# Two helices on a cupin: reading an interface one mutation at a time

The surface covered here is a mixed one. Prolines line several of its loops, a strand face offers small and nonpolar side chains, and a helix adds a methionine and a serine. Arginines, a lysine and glutamates stand among them, so a binder meets both greasy patches and charge. The target is a cupin type-2 domain-containing protein from Bacteria, a member of a family known for its barrel-shaped fold.

Every structure and every outcome below is computed; no affinity has been measured.

Target sequence: MQQPDSSAVVRLGGIELTFLVDETQGSGDLVIFEFLVQPGARVPEPHYHRAVDEFVYGLEGTLTSTVNGEAHELKAGESLMIPRGVKHHHANLHDAPAKALVTLNPGSIGKRYFEEVREAMSDGPPDRTRIIEIMARYELVVL

Starting binder sequence: NELDELEKLLEDIMVDGFAWQVYYEEKAKKDKKNKKEYEKKAKKAKKIQDVAFKKYFKLQKIKKAQ

Modelled complex:
């Protein structure tokens, strides 16, 4: 059984991703992470993935996932399939932490993507152009 | 249309607010002398982000009603 270490964790503004499988493991076709969202935190940019499906399985608390403009309150044991091409975003609208298991298939949006985004926000004053360029390289579309 | 333009503006504000929040949180960890000032700036960035998100969420409901 594999346990994640500190190098498997990416933290951004009240969001924590703990990678259980990253894109360098196995065939690279699957990325799996635990997605911890503190009260009031969110993924800031609604977007869709051109090439990557996202599956979300609730573990703790309630994660509000908006898919094609429809909000879904995802509780423990509930799941949500977000096919490629479908605009979505995640937020915690509640006063307790929310946790979900997330899979991305194929694994082209993996730990490296999130590390690049974190670097773009923390290495120096944020540059929206740099963030957009990173998203474009990983085919996250923000129309 | 104006609703789509407003939606894009709110998305941009949310992203900018999040990015500045992250930046100032990291500065607070690294600069002990100015820690409290950076924490204040991070909280301000978060508040702007929260306001934009609240308006964004309401806008989604308005767009569906049309």
């Amino acid at each position: 059984m594999q346990q994640p270490d500190s190098s498997a964790v990416v933290r951004l503004g009240g969001i924590e991703l703990t990678f259980l499988v990253d894109e360098t493991q196995g065939s690279g076709d699957l990325v799996i992470f635990e997605f911890l969202v503190q009260p009031g935190a969110r993924v800031p940019e609604p977007h869709y993935h051109r090439a990557v499906d996202e599956f979300v399985y609730g573990l703790e608390g309630t994660l509000t996932s908006t898919v094609n403009g429809e909000a879904h309150e995802l509780k423990a044991g509930e799941s949500l399939m977000i096919p490629r091409g479908v605009k979505h975003h995640h937020a915690n609208l509640h006063d307790a932490p929310a946790k979900a298991l997330v899979t991305l298939n194929p694994g082209s949006i993996g730990k490296r993507y999130f590390e690049e985004v974190r670097e773009a926000m923390s290495d120096g004053p944020p540059d929206r152009t740099r963030i957009i360029e990173i998203m474009a390289r990983y085919e996250l579309v923000v129309l | 249309n104006e609703l789509d333009e407003l939606e894009k503006l709110l998305e941009d504000i949310m992203v900018d607010g999040f990015a500045w929040q992250v930046y100032y949180e990291e500065k607070a960890k690294k600069d002990k002398k100015n820690k409290k000032e950076y924490e204040k700036k991070a909280k301000k960035a978060k508040k702007i982000q929260d306001v934009a998100f609240k308006k964004y969420f309401k806008l989604q409901k308005i767009k569906k009603a049309q």

The binder, a 66-residue minibinder, uses two helices. Helix 1 lies along the target's Pro44, Pro46, Met121, Arg128 and Pro125–Pro126. Helix 2 covers Gly40, Arg42, His89, Ala91 and Glu70. Each variant is compared with the parent sequence, the best design so far. A mutation joins the parent only when the variant is predicted to bind better.

## Helix 1 at Pro125, Pro126 and Ser122

Trp20 of the binder packs against the target's Pro125 and Pro126. Is methionine in place of Trp20 something I'd regret ordering, binding-wise?

Result: Probably; predicted binding gets much worse, and the parent stands. The model settles on no trustworthy placement, so no new contacts can be read. Methionine is nonpolar but lacks the flat aromatic ring, which likely matters beside two prolines.

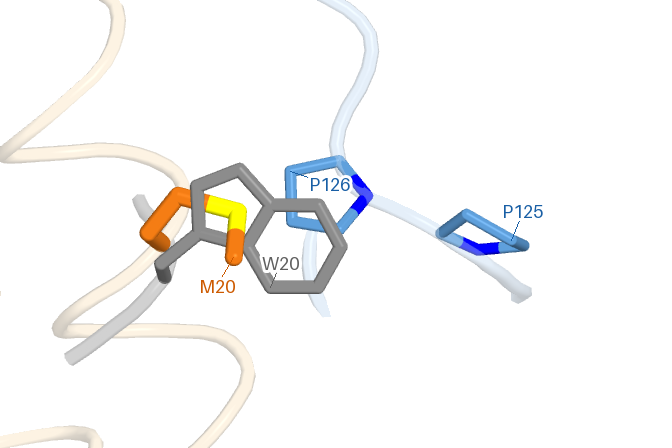
Methionine in place of Trp20 (old side chain gray, new one orange), with the target's Pro125 and Pro126 in blue. Only one of the repeated predictions is pictured each time, with dashes for its possible hydrogen bonds; the discussion ignores those that don't recur across predictions.

Nearby, Glu26 of the binder rests on the target's Ser122. What's the effect of phenylalanine in place of Glu26 on predicted binding?

Result: Neutral. The parent keeps Glu26. Phenylalanine touches the same serine, and its extra aromatic surface probably finds little nonpolar partner there.

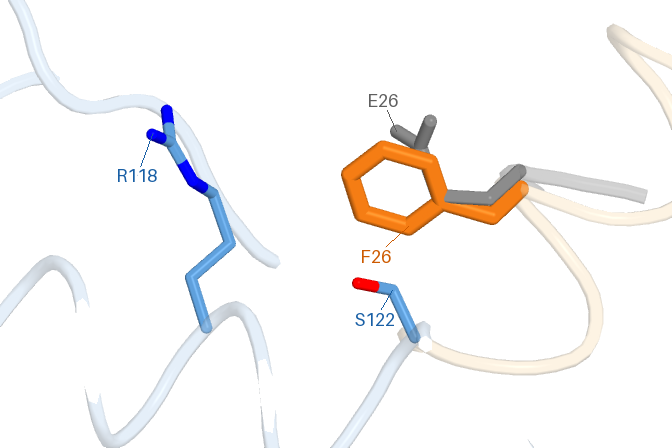
Phenylalanine in place of Glu26, near the target's Arg118 and Ser122.

## The strand face and its neighboring loops

On helix 2, Phe57 packs on the target's Thr64 and Ala71. Could you kindly advise me whether alanine in place of Phe57 weakens or strengthens the binder's predicted grip?

Result: Weakens it, so Phe57 stays. Alanine makes no steady contact with the target. Elsewhere, the binder's Phe18 trades Gly13 for Ile15, and Glu11 is no longer close to the like-charged Glu45. Alanine is probably too small to replace the lost nonpolar bulk.

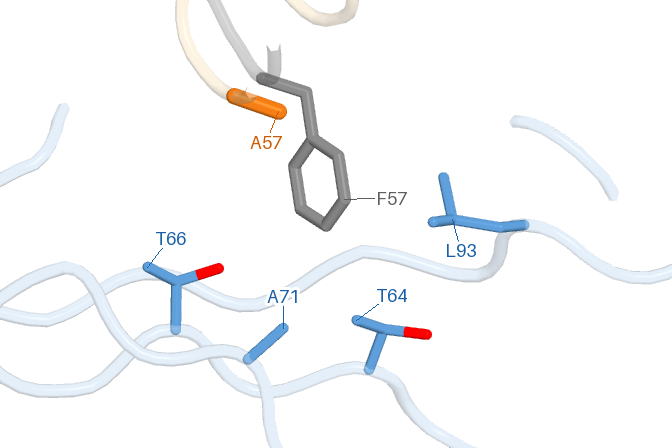
Alanine in place of Phe57, near the target's Thr64, Thr66, Ala71 and Leu93.

Phe18, on helix 1, packs against four target residues: Leu12, Gly13, Pro44 and Met121. Following tryptophan in place of Phe18, how does the variant compare with the parent sequence in predicted binding?

Result: It binds far worse in the prediction, and the parent is unchanged. No reliable pose emerges, so the contacts cannot say why. Tryptophan's larger size may be too much for a spot already in touch with so many neighbors.

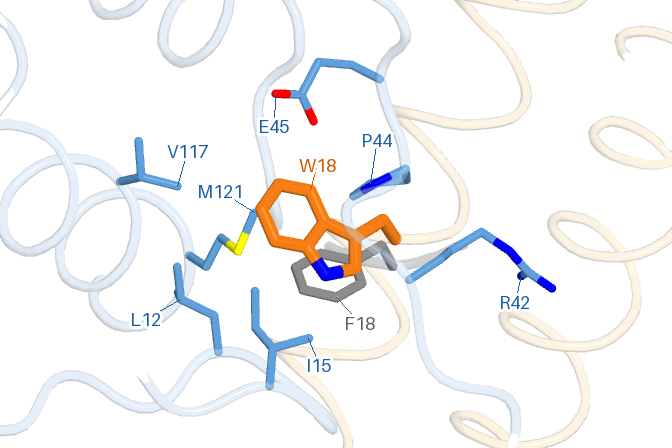
Tryptophan in place of Phe18, among target residues including Leu12, Pro44, Glu45 and Met121.

Phe53, on helix 2, packs on the target's Arg42, His89, Ala91 and Leu93. I'd be much obliged if you could tell me whether lysine in place of Phe53 improves the predicted affinity.

Result: No, predicted affinity drops sharply, and Phe53 remains. Again the pose is too uncertain to read. Lysine brings a positive charge toward Arg42 and gives up the aromatic ring, either of which could plausibly hurt.

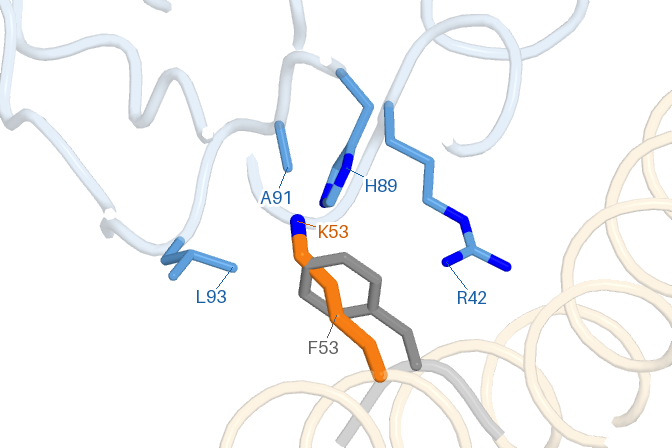
Lysine in place of Phe53, near the target's Arg42, His89, Ala91 and Leu93.

Back at Phe57, with its packing on the target's Thr64 and Ala71, a second mutation keeps the ring. Is tyrosine in place of Phe57 something I'd regret ordering, binding-wise?

Result: Not really; predicted binding is about unchanged, and the parent keeps phenylalanine. Tyrosine packs on Leu93 instead, while the binder's Phe18 gains Ile15. Similar aromatic bulk may explain the even result.

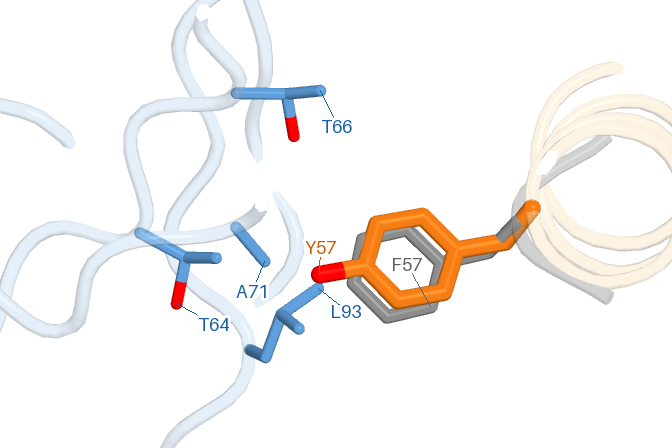
Tyrosine in place of Phe57, near the target's Thr64, Thr66, Ala71 and Leu93.

## From Arg128 to the strand face

Lys8 of the binder sits close to the target's Arg128, positive beside positive. What's the effect of leucine in place of Lys8 on predicted binding?

Result: Neutral. Lys8 stays. Leucine packs on the target's Leu143 and removes the like-charge pairing, but the binder's Val15 loses its packing on Arg128. Gain and loss may roughly cancel.

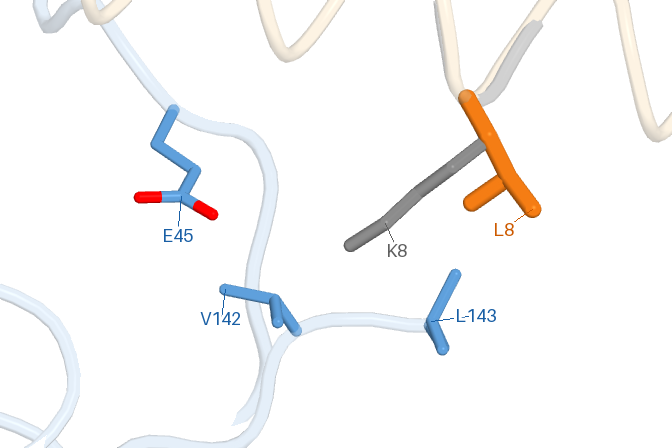
Leucine in place of Lys8, near the target's Glu45, Val142 and Leu143.

Phe57, still packed on the target's Thr64 and Ala71 in the parent, now meets a branched, nonaromatic side chain. Could you kindly advise me whether leucine in place of Phe57 weakens or strengthens the predicted grip?

Result: Strengthens it, and Leu57 is carried into the parent sequence. Yet leucine itself makes no steady target contact. The changes lie elsewhere on the binder: Phe18 adds Val43, Met14 moves from Pro46 to His89, and Glu11 is no longer near Glu45. These shifts may help, but the contacts do not settle the reason.

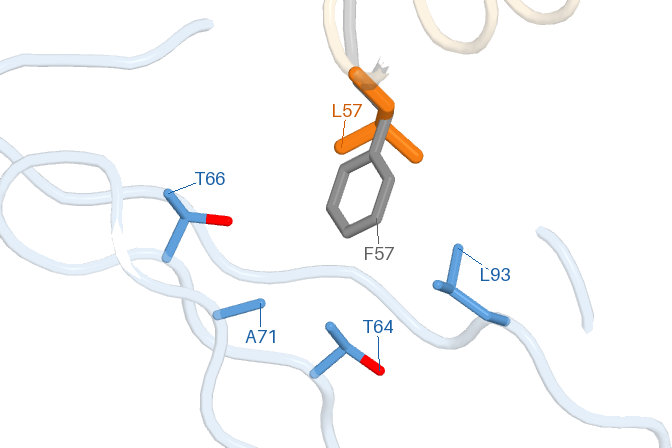
Leucine in place of Phe57, near the target's Thr64, Thr66, Ala71 and Leu93.

## Pro46, Arg128 and Glu45

Tyr56 of the binder packs on the target's Pro46. Following phenylalanine in place of Tyr56, which removes only a hydroxyl, how does the variant compare with the parent in predicted binding?

Result: It is predicted to bind far worse, so Tyr56 stays. Phenylalanine holds Pro46 and even adds His89, so its own contacts do not explain the fall. The binder's Met14 loses His89 and Phe18 loses Val43, which may be part of the cost.

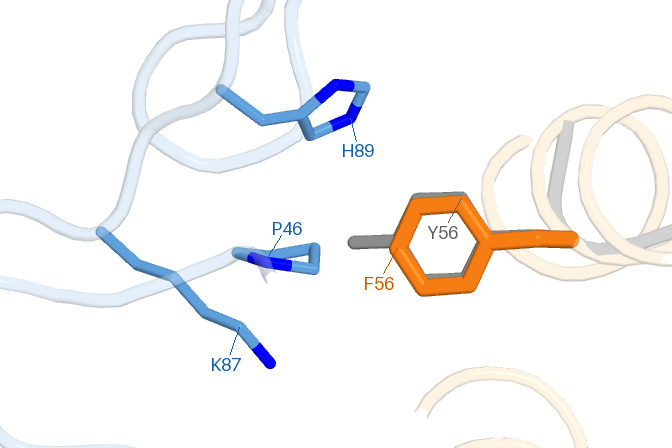
Phenylalanine in place of Tyr56, near the target's Pro46, Lys87 and His89.

Asp12 of the binder forms a salt bridge with the target's Arg128 but also lies near the like-charged Glu45. I'd be much obliged if you could tell me whether arginine in place of Asp12 improves the predicted affinity.

Result: No, predicted affinity is steady, and Asp12 stays. Arginine now faces Arg128 with like charge, yet packs on it too. That packing may offset the lost salt bridge.

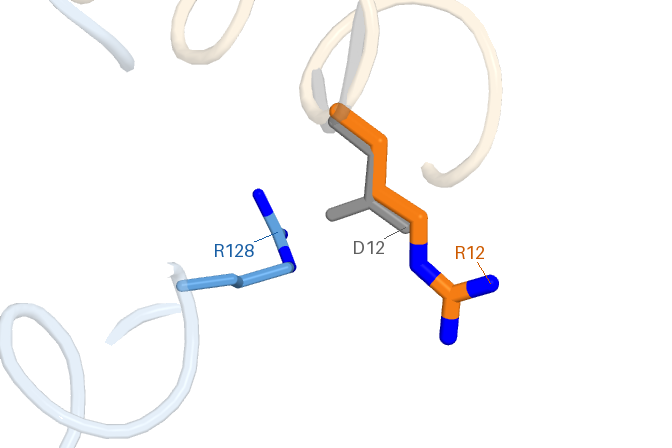
Arginine in place of Asp12, near the target's Arg128.

Val15 of the binder packs on the target's Pro44 and Glu45. Is threonine in place of Val15, nearly the same size but more polar, something I'd regret ordering, binding-wise?

Result: Probably; predicted binding gets worse, and Val15 stays. Threonine gains a hydrogen bond to Glu45 and still packs on it, but loses Pro44. The binder's Phe18 also lets go of Gly13. The new polar contact seems not to repay the lost nonpolar packing.

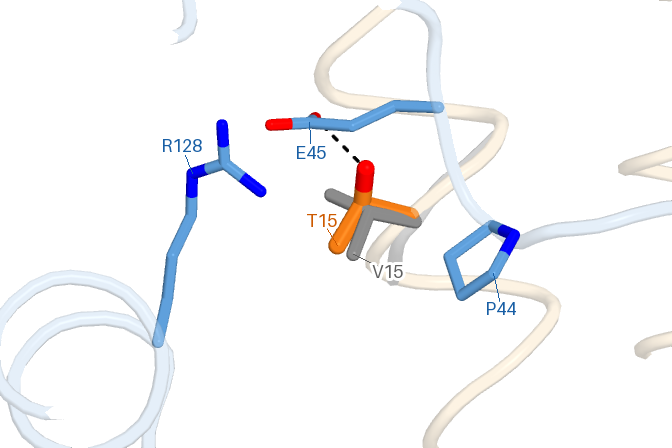
Threonine in place of Val15, near the target's Pro44, Glu45 and Arg128.

## Gly40 and Arg42

The side chain of the binder's Lys46 hydrogen-bonds to the backbone of the target's Gly40, though it sits near the like-charged Arg42. What's the effect of phenylalanine in place of Lys46 on predicted binding?

Result: Negative. Lys46 stays. Phenylalanine packs on both Gly40 and Arg42, but it cannot make the side-chain hydrogen bond, a likely cost. On helix 1, Val15 also loses Pro44 and Phe18 loses Val43.

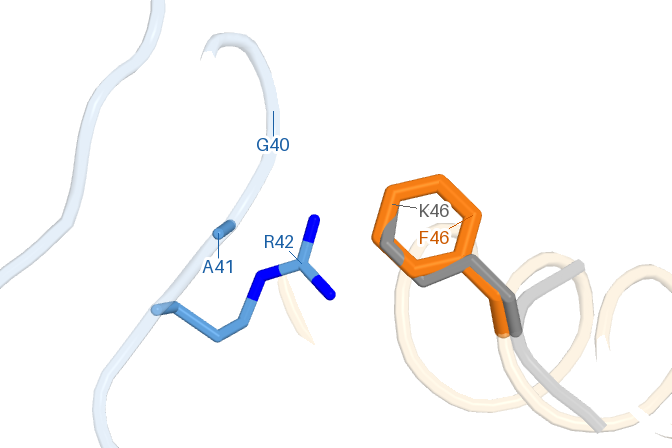
Phenylalanine in place of Lys46, near the target's Gly40, Ala41 and Arg42.

Phe53 returns, packed as before on the target's Arg42, His89, Ala91 and Leu93. Could you kindly advise me whether glutamine in place of Phe53, polar but uncharged, weakens or strengthens the predicted grip?

Result: Weakens it greatly, and the parent keeps Phe53. Glutamine has only marginal contact with Arg42 and Leu93, and the binder's Met14 loses His89. With lysine also failing in the prediction, the shared loss of a nonpolar ring is the likeliest cause.

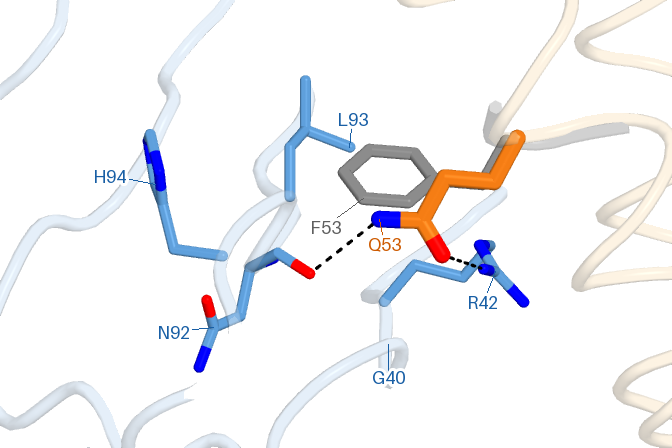
Glutamine in place of Phe53, with the old binder laid onto the new pose, near target residues including Arg42 and Leu93.

Gln49 of the binder makes a side-chain hydrogen bond to the target's Arg42. Following alanine in place of Gln49, how does the variant compare with the parent in predicted binding?

Result: It is predicted to bind comparably, and Gln49 stays. The binder's backbone at this position now hydrogen-bonds to Arg42, which may make up for the missing side chain, although Val15 loses Pro44.

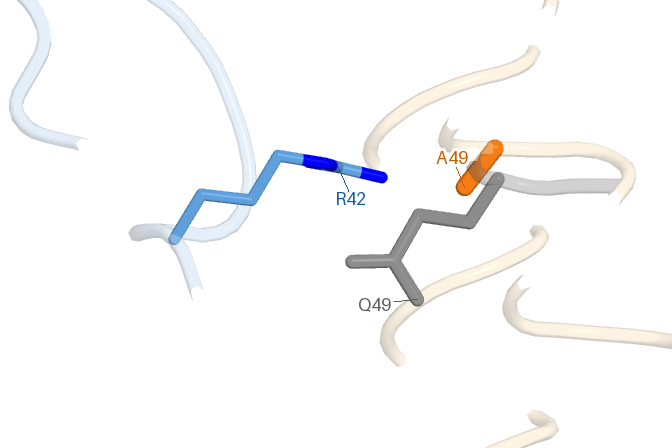
Alanine in place of Gln49, near the target's Arg42.

## Pro46, Arg128 and Glu45 revisited

Tyr56 still packs on the target's Pro46. I'd be much obliged if you could tell me whether tryptophan in place of Tyr56 improves the predicted affinity.

Result: Yes, predicted affinity improves, and Trp56 joins Leu57 in the parent sequence. Tryptophan packs on Pro46, Thr66 and His89, and the binder's Leu57 now reaches Leu93, while Val15 loses Pro44. The larger aromatic surface is a reasonable explanation.

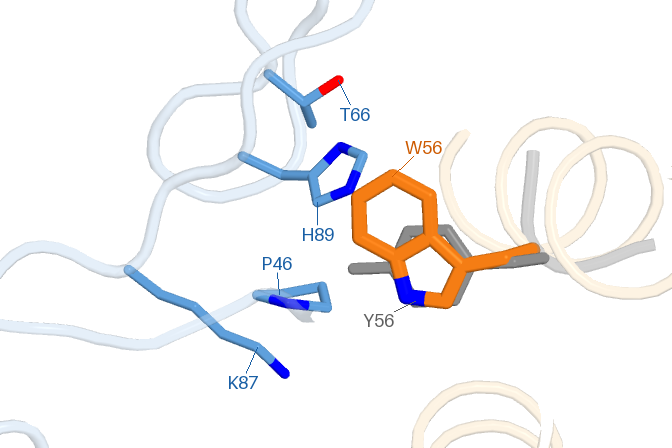
Tryptophan in place of Tyr56, near the target's Pro46, Thr66, Lys87 and His89.

In this new parent, Asp12 keeps its salt bridge with the target's Arg128 but is no longer near Glu45. Is arginine in place of Asp12 something I'd regret ordering now, binding-wise?

Result: Not really; predicted binding is again about unchanged, and Asp12 stays. Arginine packs on Arg128 despite the like charge, while the binder's Val15 loses its own contact there. Packing may once more balance the lost salt bridge.

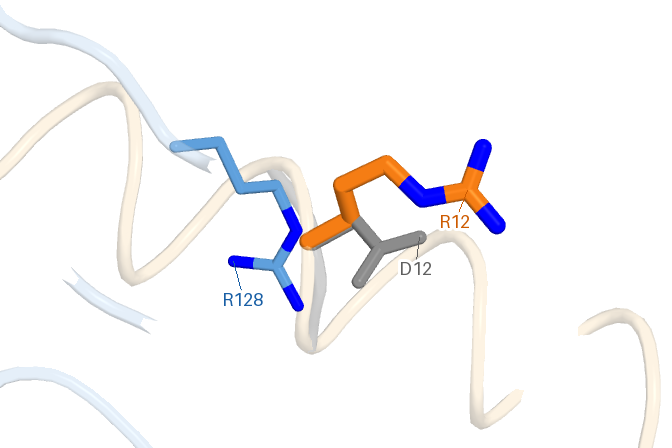
Arginine in place of Asp12 in the newer parent, near the target's Arg128.

Val15 now packs on the target's Glu45 and Arg128. What's the effect of leucine in place of Val15 on predicted binding?

Result: Positive. Leu15 is carried forward. Leucine keeps Glu45 and exchanges Arg128 for Ile131, while the binder's Asp12 adds packing on Arg128 and Leu57 loses Leu93. The longer nonpolar side chain, meeting a nonpolar isoleucine, probably helps.

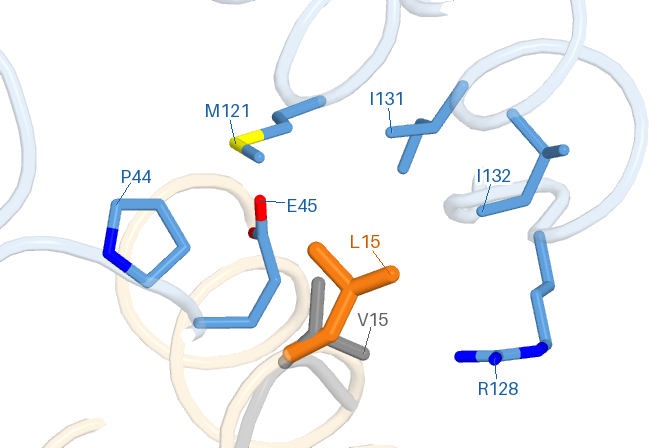
Leucine in place of Val15, near target residues including Glu45, Arg128 and Ile131.

## The finished interface

The overall best design carries Leu15, Trp56 and Leu57, and is predicted to bind far better than the starting sequence.

Final binder sequence: NELDELEKLLEDIMLDGFAWQVYYEEKAKKDKKNKKEYEKKAKKAKKIQDVAFKKWLKLQKIKKAQ

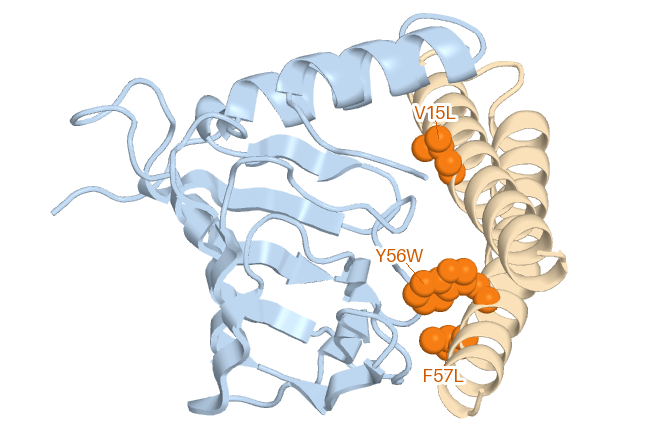
The whole final complex, target pale blue and binder pale orange, with the side chains that differ from the start as orange spheres.

## What this target wants from a binder

The predictions favor nonpolar and aromatic side chains at the center of the interface. Position 53 wants phenylalanine against Arg42, His89, Ala91 and Leu93; both polar replacements fail badly in the model. Position 20 favors tryptophan beside Pro125 and Pro126, and position 18 favors phenylalanine over the larger tryptophan, though each rests on a single comparison.

Position 56 favors tryptophan over tyrosine beside Pro46, with phenylalanine far behind for reasons the contacts leave open. Position 15 favors leucine over valine, and valine over threonine. At position 57, leucine does best, the aromatics are about equal and alanine is worse, but leucine's benefit is not explained by contacts of its own.

Polar groups matter where they have a partner. Lysine at position 46 is favored for its bond to Gly40. The final model also pairs Glu7 and Glu11 with Lys87, Asp50 with Arg42, and Lys64 with Glu70; none of these was mutated, so their worth is untested. Positions 8, 12, 26 and 49 tolerate the one change tried at each.

What the predictions advise against is polarity at positions 15 and 53, lost bulk at 57, and trading Lys46 for a ring. A new contact alone is no guarantee of a better predicted binder.